Student: How does a small protein grip a helical surface where charged side chains sit among greasy ones? Burying the greasy ones pays, but stripping water from the charged ones costs.

Tutor: That is the problem posed by Csm2, a CRISPR system Cms protein from Thermococcus. All structures and binding effects here are computed, and only experiments could confirm them.

Student: The target sequence is: MGYNSFQGGGYSRNRGYQGQRQPPGNDKIEEIKRSAKNFFEWSAQERLQNAMELGKYLSHNLKTNQIRRVLEIARRIHLEIRRGKERDFVDDVVRMRYLLAYAVGKTTNRNQREALKNFYEILDQMLDVIMKPKDSEDLKPAEKFEIFYDFLQAVVAYHKFYGGVD

The starting minibinder, 73 residues long, is: SEEEIEELLEEYGGMTEEELEEDLEEFAYDYLMVFGEDWKDKIREYFKDEYPPEILEKVFKRALKKFREEEAQ

Predicted structure:
Amino acid sequence: MGYNSFQGGGYSRNRGYQGQRQPPGNDKIEEIKRSAKNFFEWSAQERLQNAMELGKYLSHNLKTNQIRRVLEIARRIHLEIRRGKERDFVDDVVRMRYLLAYAVGKTTNRNQREALKNFYEILDQMLDVIMKPKDSEDLKPAEKFEIFYDFLQAVVAYHKFYGGVD
Amino acid sequence: SEEEIEELLEEYGGMTEEELEEDLEEFAYDYLMVFGEDWKDKIREYFKDEYPPEILEKVFKRALKKFREEEAQ
Repeated sequence: MGYNSFQGGGYSRNRGYQGQRQPPGNDKIEEIKRSAKNFFEWSAQERLQNAMELGKYLSHNLKTNQIRRVLEIARRIHLEIRRGKERDFVDDVVRMRYLLAYAVGKTTNRNQREALKNFYEILDQMLDVIMKPKDSEDLKPAEKFEIFYDFLQAVVAYHKFYGGVD
Repeated sequence: SEEEIEELLEEYGGMTEEELEEDLEEFAYDYLMVFGEDWKDKIREYFKDEYPPEILEKVFKRALKKFREEEAQ
């Protein structure tokens, strides 16, 4: 009963509990935000830990359809890469960044919008690095996108694991 | 086609067909709002290989109607 159950089930609604039983806080998310520009330098353990912490945070604050929509935007680019149809990859990533920003702006619930904005800021930094390759890098932008897509899938999986709404 | 719809709903964690249609409609509407009606055919192309045509046409017509109504205001 993740995010929705906390409002109704007493996760943070008990008298006197709010100051002592806060959900995992923005501190972890702020750490992930600060390191997101270095995403491709994260170890496998760091990627797993950060996906788990981000998924847990989002399970309290975003509905399943909101996080699934983010995955669907990325999935189209993923499928184009898998089909060898990546001629417009840079434009497709730019469009993804626009659509994510729009999704944040149209969200009226303040808690959901803040969570989606934090998620967006993390993802947008990773996408920015993907779009700005360095001369000495071994991985092409599309290969970097696939690593990013794997991370996004993990975040969605942990969102469900920690009780995100069906 | 009915089998395709059922497989798609299972892939999305057992969403009802109505929930899938509403989600896809909102997604198509977001594209229209960001890129405008000139993109309507390209938006259809984005989805055509992943969704049954009957769902896609139904949903896209609703999204386009909603977009045009918003433009009229």

In the opening round, how would you characterise the effect of the binder swaps E26Q+Y46D+Y51K?

Tutor: Unfavourable: predicted binding suffers. Helix 2 loses a charge, while tyrosines in helix 3 and the following loop become charged. Neither this variant nor the start has a reliable position on the target, so the comparison is tentative and contacts cannot explain it.

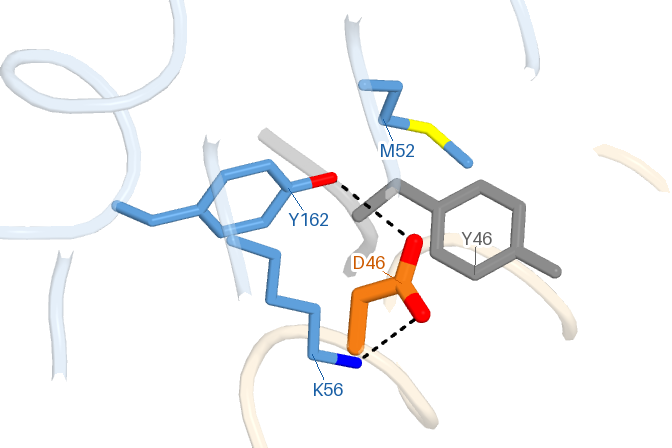
Y46D near target M52, K56 and Y162, with the old binder overlaid on the new pose; old side chains are gray, new ones orange and target residues blue. These views use one predicted model apiece and draw its polar contacts as dashes; the text goes by what most predictions agree on, which may be fewer bonds.

Student: Would you expect Y12F+F27A+D30S+E50M to loosen the binder's hold?

Tutor: Yes, the modelled hold loosens. Helix 1 loses a hydroxyl, helix 2 a ring and an acid, and helix 3 another acid. The placement is still uncertain, so I can't say which matters.

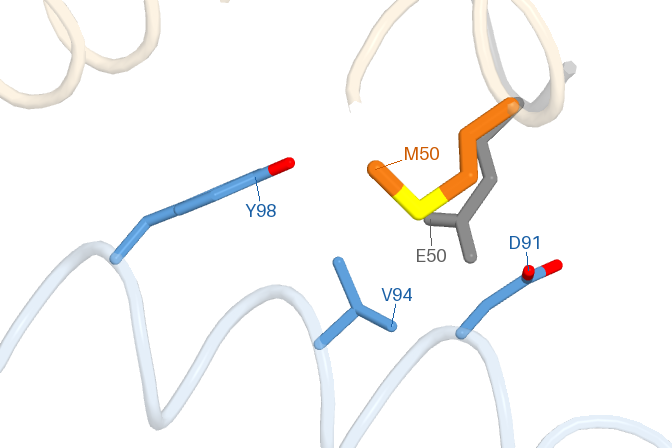
E50M with target D91, V94 and Y98.

Student: Briefly: E11A+D23S+D30N and binding?

Tutor: Predicted to impair it. All three remove negative charge from helices 1 and 2, but there is no dependable structure to show any lost partner.

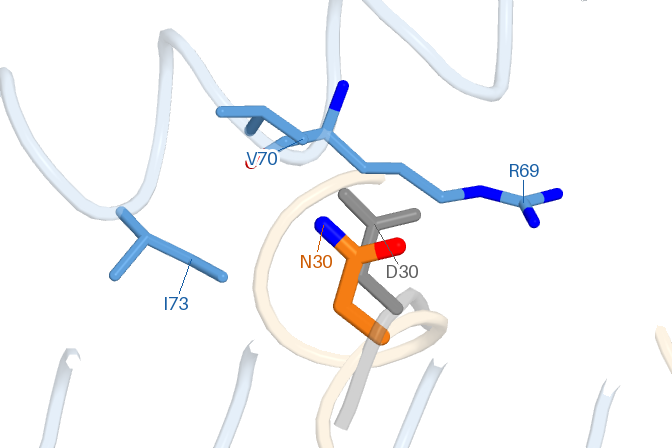
D30N with target R69, V70 and I73.

Student: Which direction does binding move with E26Y+Y46D+F47Y?

Tutor: Downward, by prediction. An acid and a tyrosine effectively trade places between helices 2 and 3, and position 47 gains a hydroxyl. The docking remains unresolved.

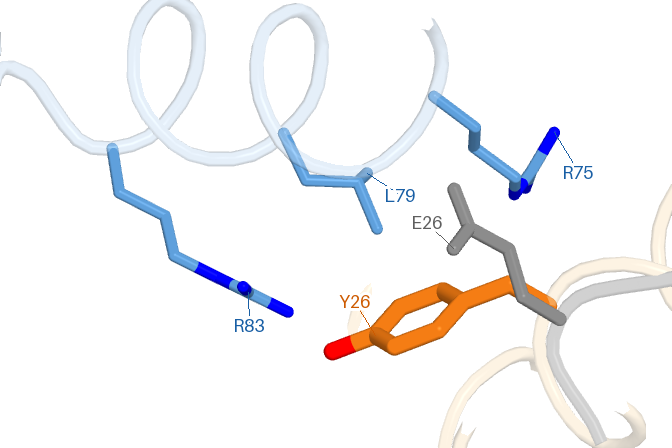
E26Y with target R75, L79 and R83.

Student: How would you describe the effect of Y12H+D30I+E50V?

Tutor: Unfavourable for computed binding. Helix 1 gets a smaller ring, and acids in helices 2 and 3 become branched hydrophobic residues, with no clear fit emerging.

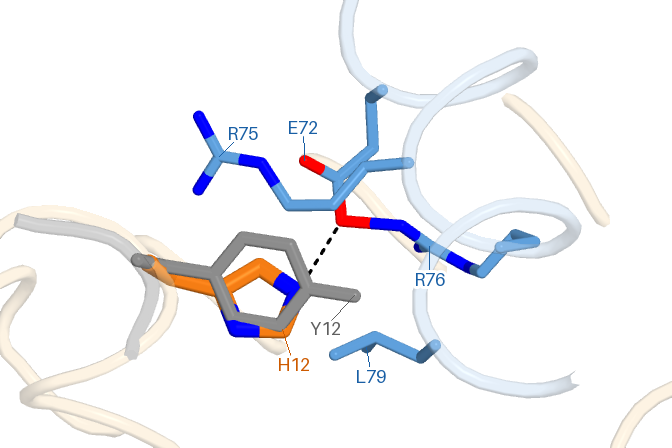
Y12H with target E72, R75, R76 and L79.

Student: Should D23Q+F35Y weaken the grip?

Tutor: Yes, it is expected to weaken. Helix 2 trades an acid for a longer, neutral amide and gains a ring hydroxyl. Any contacts they make are too doubtful to interpret.

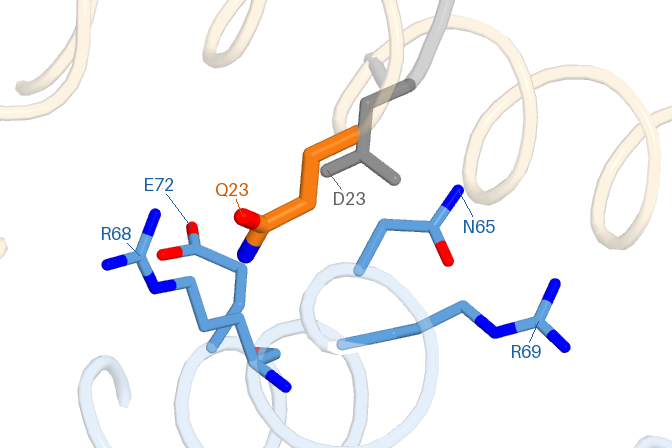
D23Q with target N65, R68, R69 and E72.

Student: In short, D23P+E26Y+V34F+F47V?

Tutor: They impair predicted binding. Helix 2 loses two acids and gains bulk, while helix 3 loses a ring. Proline can also strain a helix, though without a credible complex that is conjecture.

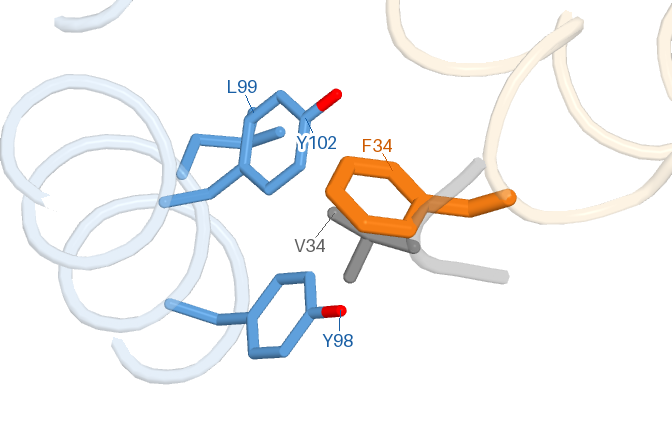
V34F with target Y98, L99 and Y102.

Student: Which way does binding go with E11Q+D49E+Y51M?

Tutor: Down, in the model. A helix 1 acid is neutralised, a helix 3 acid lengthens, and the loop tyrosine becomes flexible methionine. No trustworthy interface appears to tell us why.

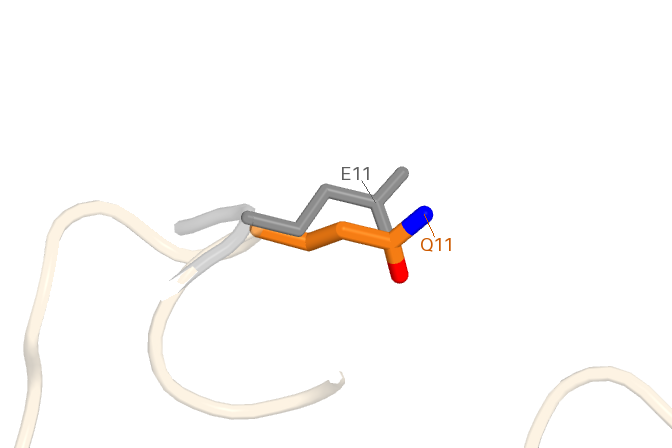
E11Q, with no target residue close enough to draw.

Student: Characterise the next round, D23S+E26V+D30K+E50D.

Tutor: Unfavourable: binding is predicted to suffer. Helix 2 loses three acids, one replaced by a positive charge, and a helix 3 acid shortens. Where this binder sits is unclear.

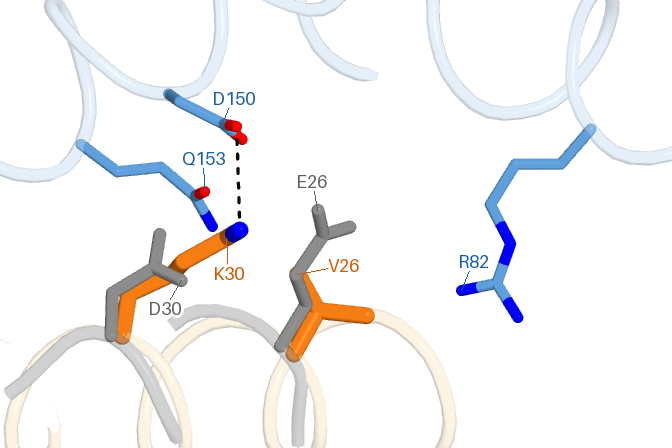
D30K+E26V with target R82, D150 and Q153.

Student: Would you expect F27V+D30S+D49K+E50Q to loosen the hold?

Tutor: Yes, the computed hold slackens. A helix 2 ring goes, and helices 2 and 3 become less negative, again without a settled binding position.

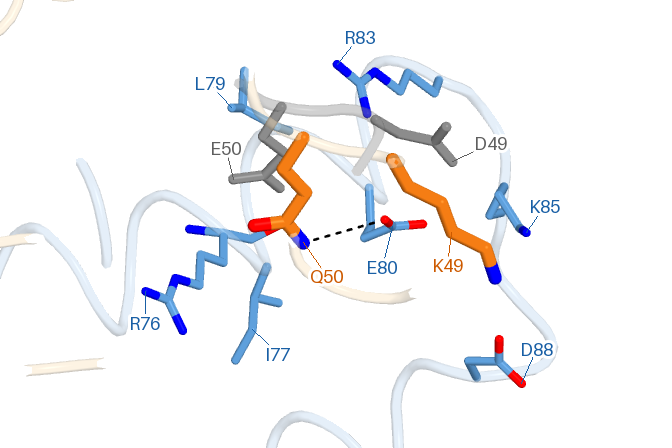
E50Q+D49K with target R76, L79, E80 and R83.

Student: Briefly, what about E11R+D23E+E26D+Y31H?

Tutor: Expected to impair binding. A charge reverses in helix 1, while in helix 2 the acids exchange lengths and a ring becomes more polar. This placement is doubtful too, and the start remains the best design so far.

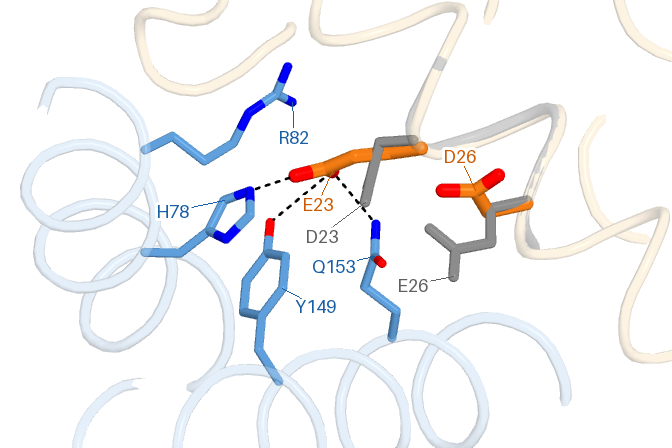
D23E+E26D with target H78, R82, Y149 and Q153.

Student: In which direction does L8I+Y29L take binding?

Tutor: Upward, by prediction, and both swaps carry forward. The binder now takes a definite position, yet neither I8 in helix 1 nor L29 in helix 2 touches the target consistently. They may change how the binder's own helices fit together, but that is an inference.

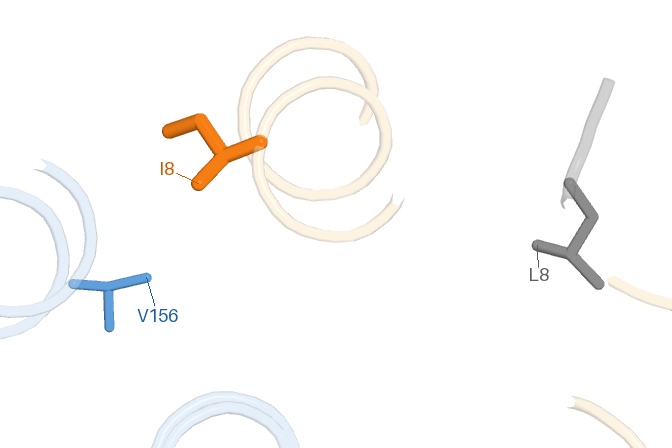
L8I with target V156.

Student: On that background, characterise F35L+E50V+P53K.

Tutor: Strongly favourable: predicted binding improves greatly, making this the best design so far. In helix 2, F35 lies against target R95, Y98 and L99, whereas L35 keeps only R95. In helix 3, E50 forms salt bridges with target R75 and R76, whereas V50 just grazes E72 and R75. Position 53, in helix 4, makes no lasting contact either way.

Those local losses don't explain the gain, but the whole binder shifts. Its Y12 leaves target V156 and K160 for N65, its M15 also meets N65, and its E11 pairs with target R68, while its Y46 loses a backbone hydrogen bond to target R76. The new seating plausibly outweighs the losses. No single swap earns the credit, and E50V also appears in an earlier losing combination.

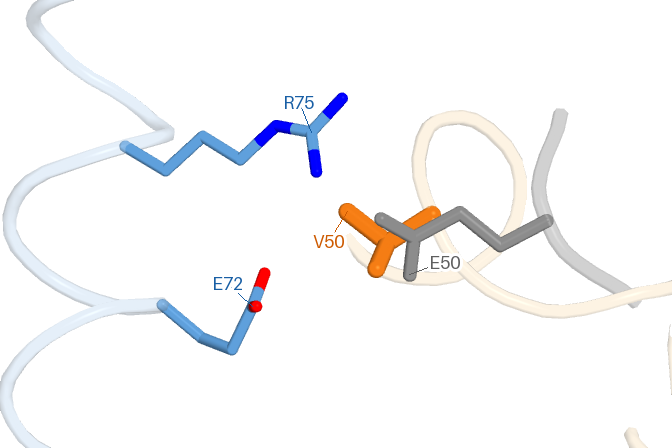
E50V with target E72 and R75.

Student: Would you expect E10A+Y31N+L35Y to loosen that hold?

Tutor: Yes, sharply in the model, and the binder loses its defined position. Before the swaps, its E10 in helix 1 only brushes target K160, while Y31 and L35 in helix 2 rest on target L99 and R95 respectively. Small, polar asparagine probably covers leucine poorly, and tyrosine may crowd position 35, but the effects cannot be separated.

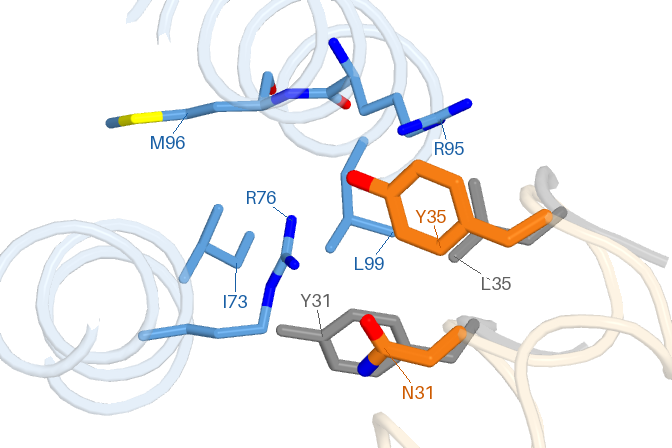
L35Y+Y31N with target I73, R76, R95, M96 and L99.

Student: Briefly: E26D+D30G+M33Q+Y46H and binding?

Tutor: Predicted to impair it severely, leaving no reliable placement. In the best design so far, helix 2 residues E26 and D30 each form salt bridges with target R69 and K106. Binder D30 and M33 lean on target Y102, and Y46 in helix 3 on target R76. The swaps shorten one acid, delete the other and reduce hydrophobic surface, while glycine may destabilise the helix. Any of these could contribute.

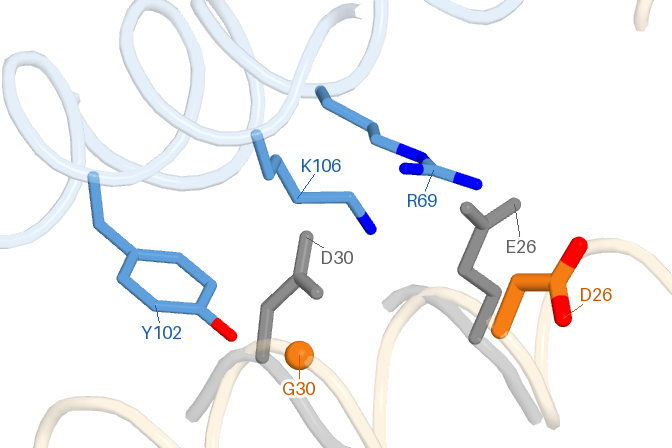
D30G+E26D with target R69, Y102 and K106, the variant overlaid on the earlier design's pose.

Student: Where does binding move with M15K+D23N+D49E?

Tutor: Far downward, by prediction. The loop's M15 nestles against target N65, but K15 only skims target D166. In helix 2, N23 still hydrogen-bonds to target N65 and R69, but lacks D23's salt bridge with R69. In helix 3, E49 keeps D49's salt bridges with target R76 and R83, yet loses the snug fit against R76 and approaches the like charge of target E80.

Binder Y46 regains its backbone hydrogen bond to target R76, but the round still loses. The suggested lesson is that even conservative swaps can cost a charge pair or bring repulsion within reach.

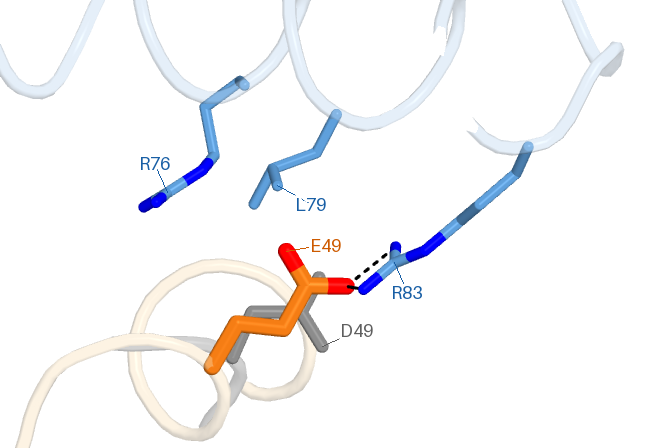
D49E with target R76, L79 and R83.

Student: How would you characterise I5V+R44K+E70L+E71K?

Tutor: Favourable: computed binding improves, and these swaps are kept. The positions lie in helices 1, 3 and 4, and none contacts the target steadily before or after. Binder E26 now also lies against target K106. An indirect adjustment of the fold is possible, but the contacts say little about the cause.

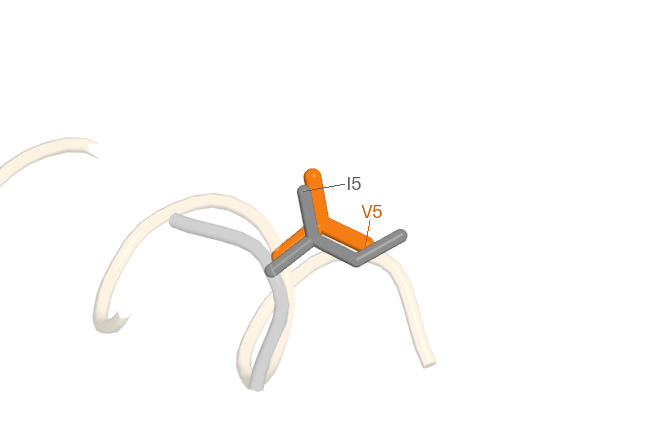
I5V, with no target residue near enough to draw.

Student: Which design is best overall?

Tutor: That one, carrying L8I+Y29L, F35L+E50V+P53K and I5V+R44K+E70L+E71K. Its predicted binding far exceeds the start's, and its interface is modelled with confidence.

Its sequence is: SEEEVEEILEEYGGMTEEELEEDLEEFALDYLMVLGEDWKDKIKEYFKDVYPKEILEKVFKRALKKFRELKAQ

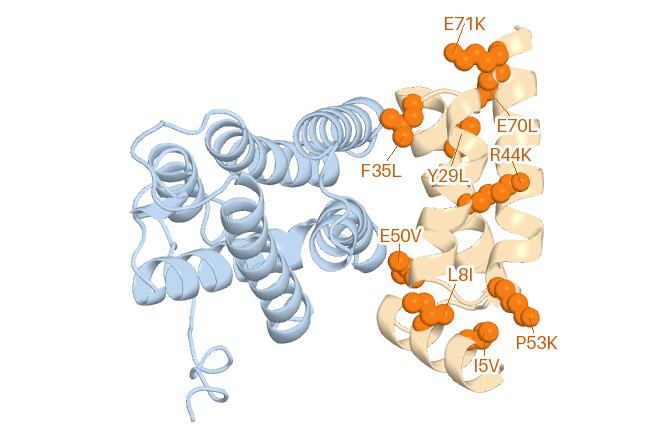
The whole final complex, target pale blue and binder pale orange, with side chains that differ from the start as orange spheres.

Student: So what does this target want from a binder?

Tutor: The predictions favour acids facing its positive charges. Binder E11 pairs with target R68, D23 with R69, E26 and D30 with R69 and K106, and D49 with R76 and R83.

They also favour hydrophobic and aromatic side chains alongside those acids. Binder F27 meets target R69, E72 and I73, while Y31, M33 and V34 share the patch formed by target Y98, L99 and Y102. Binder L35 and W39 lie along target R95, Y12 and M15 against N65, Y46 against R76, and a small V50 against E72.

They argue against stripping the helix 2 acids, putting small polar residues on the hydrophobic patch, or extending an acid towards target E80, although swaps made together leave each warning provisional. Nor is every salt bridge worth keeping: the favoured design gives up those of binder E50, and pairs the remaining acids with close hydrophobic contact.